Designing an antibody Fv against a DnaA N-terminal domain-containing protein

A tryptophan on a helix, with a methionine beside it and charged residues nearby, is the most distinctive residue of our site. The target is a DnaA N-terminal domain-containing protein from Actinomycetota, and its sequence here may cover just one domain.

Target: MGLDLLTLKAQWNDVLDCLERKDRIAWMAFFDARLASFDGTVLFLDYSDARKFGSSHEYQQARISHLTALKESMTEVLGENIEIQEIA

Starting Fv: VH: QVQLVQSGAEVKKPGASVKVSCKASGYTLTSYLYHWVRQAPGQGLEWMGYINRNEDYIKYNEKFKGKATMTSDTSASTAYMELSSLRSDDTAVYYCARSVGPRFKIFYWGQGTTVTVSS VL: DIVMTQSPSTLSASVGDRVTITCKASQSVESFLAWYQQKPGKAPKLLISDADKLESGVPSRFSGSGSGTEFTLTISSLQPDDFATYFCQQNFTSPYTFGQGTKLEIK

Structure prediction before any mutation:
Amino acid sequence: MGLDLLTLKAQWNDVLDCLERKDRIAWMAFFDARLASFDGTVLFLDYSDARKFGSSHEYQQARISHLTALKESMTEVLGENIEIQEIA
Amino acid sequence: QVQLVQSGAEVKKPGASVKVSCKASGYTLTSYLYHWVRQAPGQGLEWMGYINRNEDYIKYNEKFKGKATMTSDTSASTAYMELSSLRSDDTAVYYCARSVGPRFKIFYWGQGTTVTVSS
Amino acid sequence: DIVMTQSPSTLSASVGDRVTITCKASQSVESFLAWYQQKPGKAPKLLISDADKLESGVPSRFSGSGSGTEFTLTISSLQPDDFATYFCQQNFTSPYTFGQGTKLEIK
Repeated sequence: MGLDLLTLKAQWNDVLDCLERKDRIAWMAFFDARLASFDGTVLFLDYSDARKFGSSHEYQQARISHLTALKESMTEVLGENIEIQEIA
Repeated sequence: QVQLVQSGAEVKKPGASVKVSCKASGYTLTSYLYHWVRQAPGQGLEWMGYINRNEDYIKYNEKFKGKATMTSDTSASTAYMELSSLRSDDTAVYYCARSVGPRFKIFYWGQGTTVTVSS
Repeated sequence: DIVMTQSPSTLSASVGDRVTITCKASQSVESFLAWYQQKPGKAPKLLISDADKLESGVPSRFSGSGSGTEFTLTISSLQPDDFATYFCQQNFTSPYTFGQGTKLEIK
């Protein structure tokens, strides 16, 4: 059966642990994201809390450049190909 | 300025449990994690784990799984750590701390809570 | 677990001396290394982050260097206020382990 947001939240620690082992720098970019919503295909991540206190340019650039590693970690843990978007 | 104020010292018997609190006050920094670090008498520092303020992400040092349970209460700006089945070697100072930024540099520390386990 | 080994365990020095404390990691932690100062009865205080970044409010006589597996904390001219125990910590991979500490005694 398909994934929903609650299931994604329950497995999110496993995704982040996989990412940490795979790519520590990429993990740093995503570890404090909130899972805002999931429409069945796209997971929307909210970084509003995280944006207040890091190096904003390094933090933002790292997220963009490391999406592939996150998607790979999600596929490995969840078995699903999920697209990622940042909400405004 | 962020301040972390921990609950007071505790004296417990073996087999009991204790719950240490850590209240954040001042300017609230929403992207921070609460870390717990212990220091046994005359010993070094041991990282026990971290929890985010919404409990969405919790990581335990494997050494303390089953011994420590970390929780948080966002509405009270308070993190908690409960230690179960206390033994004399659980006697230590327990610090809460908050890291700044994603590189986990631990900048804000509570004053420490001394837990003494004696028969 | 990444083991952090500090040397020396205890160091005695005089005011004005140049002091160097080393920290070795059992595997690469890149630049994810912090140094803390702890005085008796007090919580640790962050001195250096990212191996070589001096934190705000820390005297400029403190400096850090290194990457990978070997790191140093240097105090260029020891002051009486520097009597403390110093810890390194890696924050590259959980568990985020500390070194065993170096007690700096001023003579």

All structures and outcomes here are computed predictions, unverified by experiment. HC and LC mark the binder's heavy and light chains, numbered sequentially rather than by an antibody scheme. Each round mutates the baseline, meaning the best design so far.

Round 1 combines HC P102S and F104M in CDR-H3 with LC F92Y in CDR-L3. The starting Fv cannot be placed reliably on the target, so the old contacts are unknown. With these mutations, predicted association seems to deteriorate. The variant's placement is also uncertain, so contacts cannot explain why.

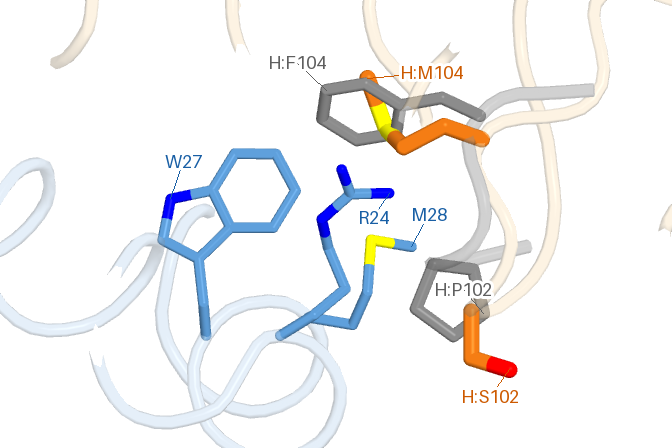
HC P102S and F104M near target R24, W27 and M28, with old side chains gray, new ones orange and target residues blue. Each close-up shows one of several predicted models, with close polar atoms joined by dashes; only those that persist from model to model count as bonds in the text.

Round 2 tries HC Y27G, removing a CDR-H1 ring with no known partner. The predicted outcome is a complex of about unchanged stability. There is still no dependable pose to interpret.

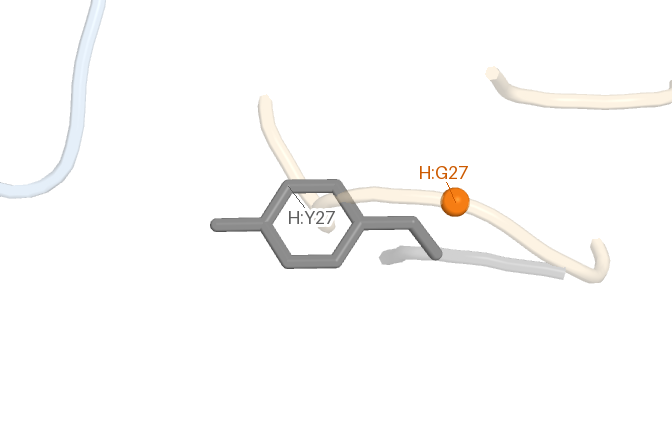
HC Y27G, with no target residue close enough to draw.

Round 3 makes HC R53H in CDR-H2, HC P102I and LC F92L, again without known contacts. Carrying these, the binder is predicted to bind worse than the baseline. Its position remains unresolved, and we cannot single out a cause.

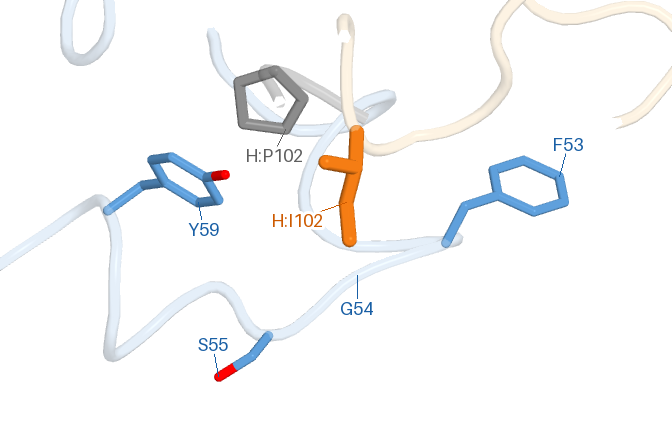
HC P102I with target F53, G54, S55 and Y59.

Round 4 tries LC T93L, replacing a small polar CDR-L3 residue whose partners are unknown. With this mutation, predicted association improves greatly. A credible pose emerges, with the leucine against helical target residues E20 and R21. Charged side chains have nonpolar stems, and leucine probably covers them better than threonine can. This design becomes the baseline.

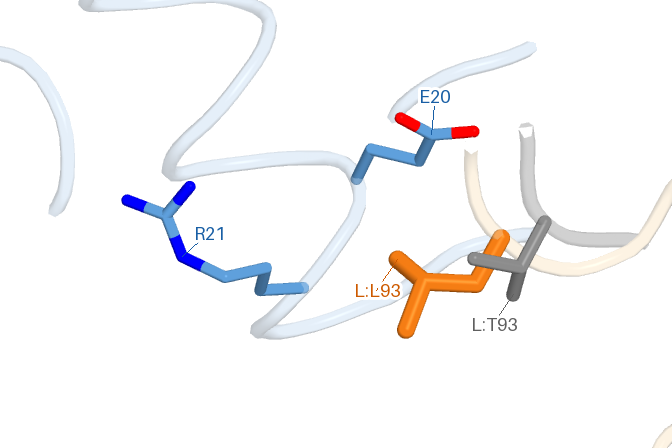
LC T93L with target E20 and R21.

Round 5 combines HC R53F, HC P102S and LC F92Y. HC R53 forms a salt bridge with target D49, although it lies near the like charge of target R34. HC P102 rests on target M28 and F31, while LC F92 lies against target R24 and hydrogen-bonds to it through its own backbone. The predicted outcome is a greatly destabilized complex. No reliable pose survives, perhaps because the salt bridge and the rigid proline disappear together.

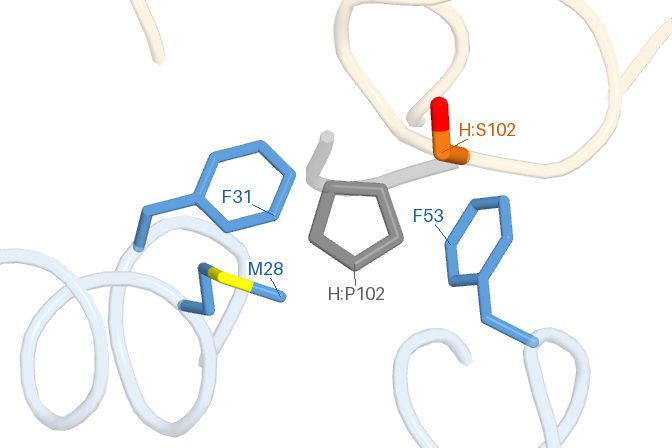
HC P102S with target M28, F31 and F53.

Round 6 makes HC V100L at a CDR-H3 position without lasting target contact. Carrying it, the binder is expected to bind like the baseline. Leucine finds no steady partner either, which likely explains the tie. We keep valine.

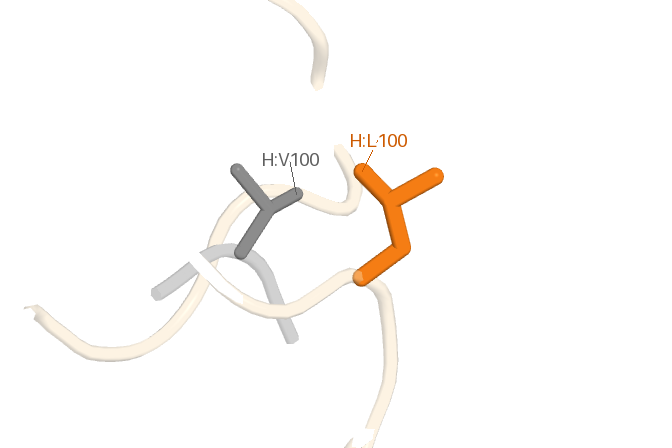
HC V100L, with no target residue within drawing range.

Round 7 brings HC T30W, K59N and G101W. HC T30 touches target F53, HC K59 forms salt bridges with target D17 and E20, and HC G101 has no steady partner. With these mutations, modelled association seems to deteriorate.

HC W30 keeps the contact with target F53 and hydrogen-bonds to its backbone, while HC W101 reaches target F31 and Y59. However, HC N59 only grazes the acids, HC P102 loses target M28 and F31, and HC R103 loses target M28. The lost charge pairing and packing plausibly outweigh the additions.

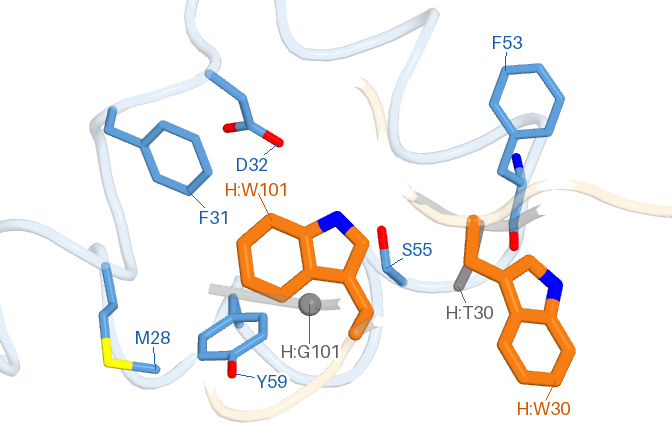
HC G101W and T30W with target M28, F31, F53 and Y59.

Round 8 isolates LC F92Y, where phenylalanine leans on target R24. The mutation leaves predicted stability about unchanged and is not kept. Tyrosine preserves the packing and backbone hydrogen bond, so its hydroxyl apparently adds little. This suggests that the HC mutations drove the loss in round 5.

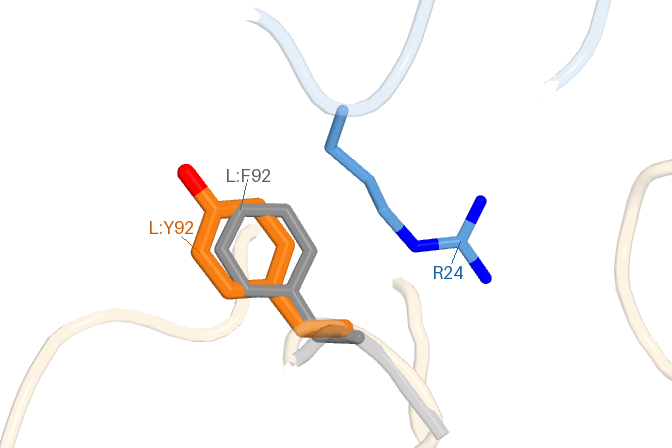
LC F92Y beside target R24.

Round 9 tries HC D56E, lengthening a CDR-H2 acid that pairs with target R34. Carrying it, the binder is predicted to bind like the baseline. Glutamate merely brushes target N13 and R34, so the original salt bridge may contribute little. Aspartate stays.

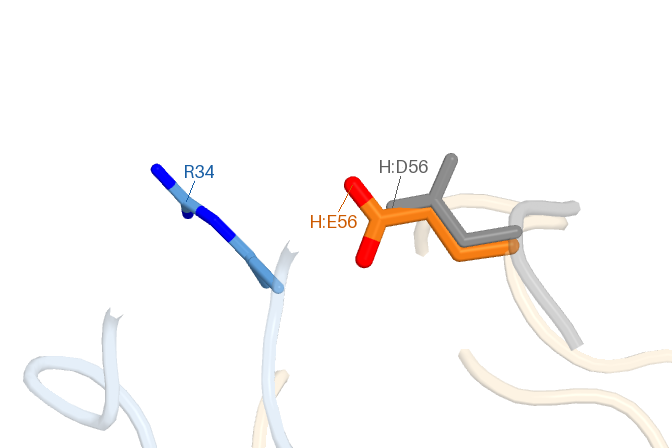
HC D56E beside target R34.

Round 10 makes HC T30Y, where CDR-H1 meets target F53. With tyrosine, computed association seems to hold. The larger side chain touches the same residue, apparently to no extra benefit, and the baseline stands.

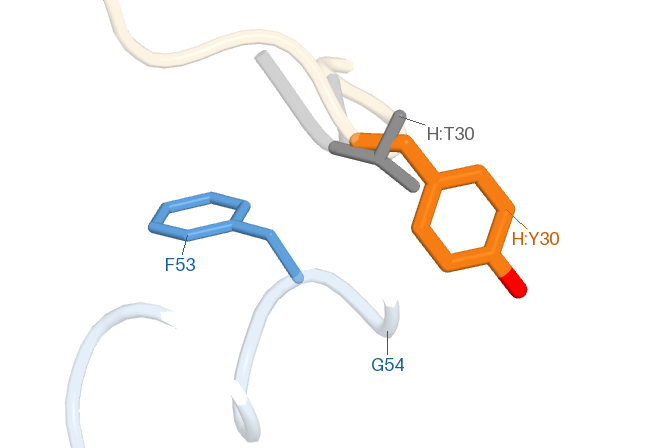
HC T30Y with target F53 and G54.

Round 11 combines HC Y32F, HC K59S and LC L93I. HC Y32 lies against target D32 and F53, HC K59 pairs with target D17 and E20, and LC L93 covers target E20 and R21. The predicted outcome is a destabilized complex. HC F32 retains only target F53, HC S59 has no steady contact, and LC I93 just skims target E20. Any of these losses could matter, though both rounds that remove the lysine's charge fare worse.

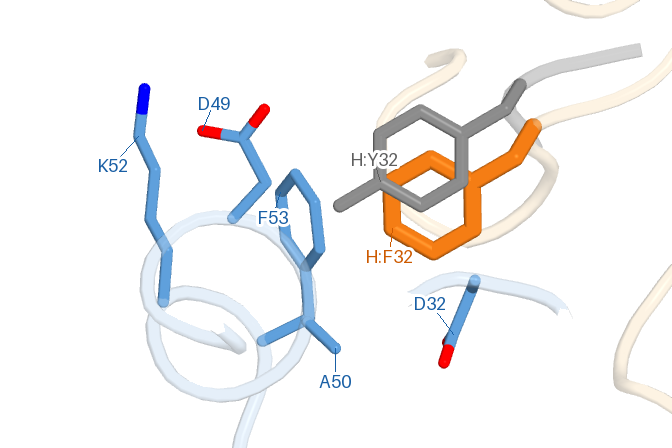
HC Y32F with target D32, D49, K52 and F53.

Round 12 makes HC Y57R, HC G101K and LC F92Y. HC Y57 in CDR-H2 touches target L16, HC G101 lacks a steady partner, and LC F92 holds target R24. Carrying these mutations, the binder is predicted to bind far better than the baseline, and replaces it.

HC R57 lies along target L16 and F31 and hydrogen-bonds to the backbone of target F31 and A33. HC K101 forms a salt bridge with target D32 in a loop, while LC Y92 keeps the old contacts. Elsewhere, HC Y50 gains packing with target F31, HC K59 with target D17, and LC Y96 with target E20, although HC P102 leaves target M28 and F31. The long basic side chains probably suit the loop's acid and backbone carbonyls. LC F92Y was neutral alone, which points to the HC pair, but we cannot divide the credit.

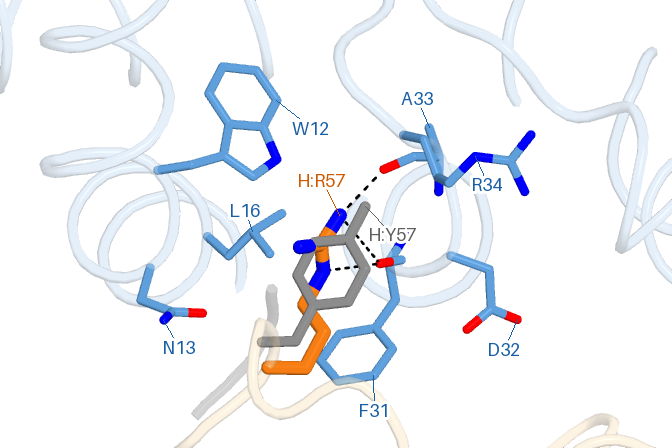
HC Y57R with target L16, F31, D32 and A33.

Round 13 tries HC F104R, replacing a ring nestled against target W27, M28 and F31. With arginine, predicted association seems to deteriorate. It keeps target W27 and F31 and pairs with target D32, and HC K101 gains a hydrogen bond to target S55. Its contact with target M28 is lost, however. New polar bonds apparently do not repay the removal of an aromatic ring from this hydrophobic patch.

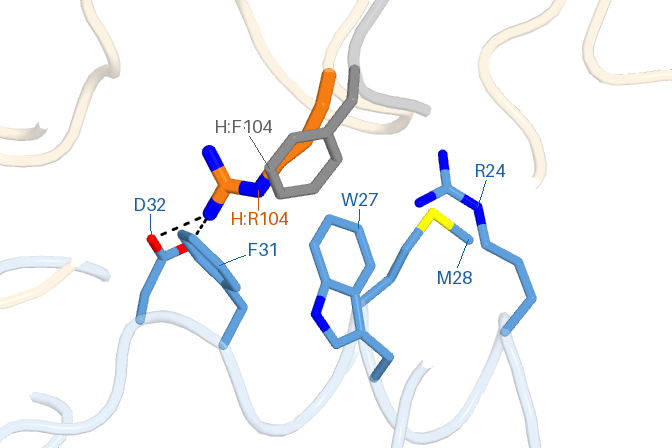
HC F104R with target W27, M28, F31 and D32.

Round 14 combines HC P102W, LC N91Y and LC Y92E. HC P102 now rests on target Y59 and LC Y92 on target R24, each also bonding through its backbone. The backbone of LC N91 hydrogen-bonds to target R24 too. The computed outcome is a greatly destabilized complex.

HC W102 touches target E58 and Y59 without the hydrogen bond, LC E92 hardly reaches target E20 or R24, and HC R103 loses target M28. LC Y91 keeps its bond, and LC Y96 gains one to target R24. Lost packing and backbone bonds are plausible causes, but no single mutation can be blamed.

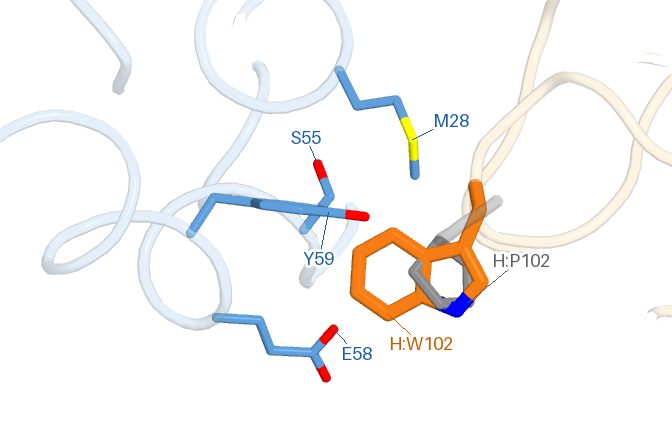
HC P102W with target M28, S55, E58 and Y59.

Round 15 makes LC Y96K, where tyrosine touches and hydrogen-bonds to target E20. Carrying lysine, the binder is expected to bind like the baseline. A salt bridge to target E20 forms, and HC Y32 gains contact with target F31 and D32. Repulsion between the lysine and target R24 may cancel these gains. Tyrosine stays.

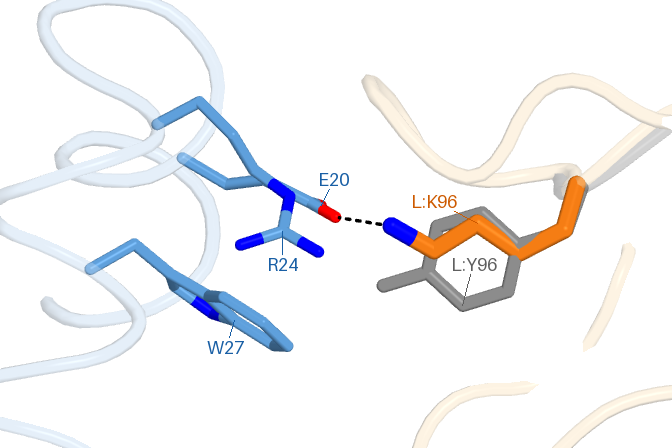
LC Y96K with target E20, R24 and W27.

Round 16 tries LC N91W, at the asparagine whose backbone bonds to target R24. With tryptophan, modelled association seems to deteriorate. The bond persists, but packing is lost between HC R103 and target M28, LC F32 and target I25, and LC Y96 and target E20. The bulky ring probably displaces its neighbors, as tyrosine may have done in round 14.

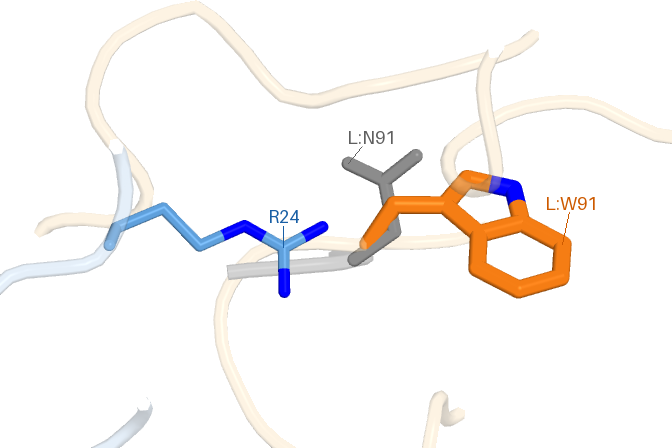
LC N91W beside target R24.

The best design is the one from round 12, carrying HC Y57R and G101K with LC F92Y and T93L. It is predicted to bind far better than the start, with moderate confidence in the modelled interface.

Final Fv: VH: QVQLVQSGAEVKKPGASVKVSCKASGYTLTSYLYHWVRQAPGQGLEWMGYINRNEDRIKYNEKFKGKATMTSDTSASTAYMELSSLRSDDTAVYYCARSVKPRFKIFYWGQGTTVTVSS VL: DIVMTQSPSTLSASVGDRVTITCKASQSVESFLAWYQQKPGKAPKLLISDADKLESGVPSRFSGSGSGTEFTLTISSLQPDDFATYFCQQNYLSPYTFGQGTKLEIK

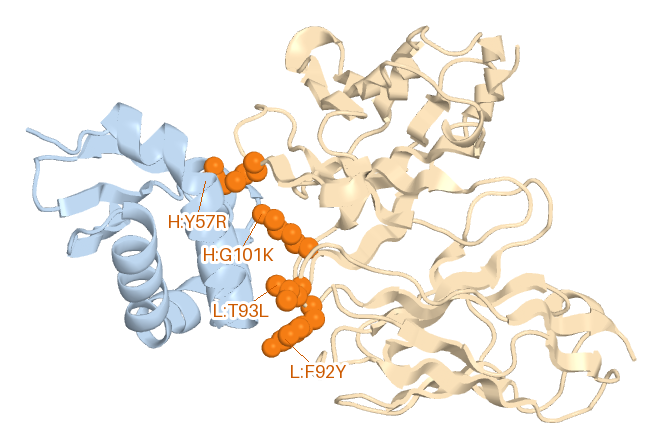
The whole final complex, with the target pale blue, the binder pale orange and side chains that differ from the start as orange spheres.

What does this target want? The predictions favor an aromatic residue at HC 104 against target W27, M28 and F31, surrounded by long basic side chains: arginine at HC 57 for the backbone of target F31 and A33, lysine at HC 101 for target D32, and lysine at HC 59 for target D17. Support for these basic residues, and for proline at HC 102, comes only from combined mutations. In CDR-L3, the predictions favor leucine at LC 93 over target E20 and R21, the clearest single gain, and either phenylalanine or tyrosine at LC 92 against target R24. They argue against arginine at HC 104, a bulky ring at LC 91, and new contacts bought at the cost of existing packing on target M28.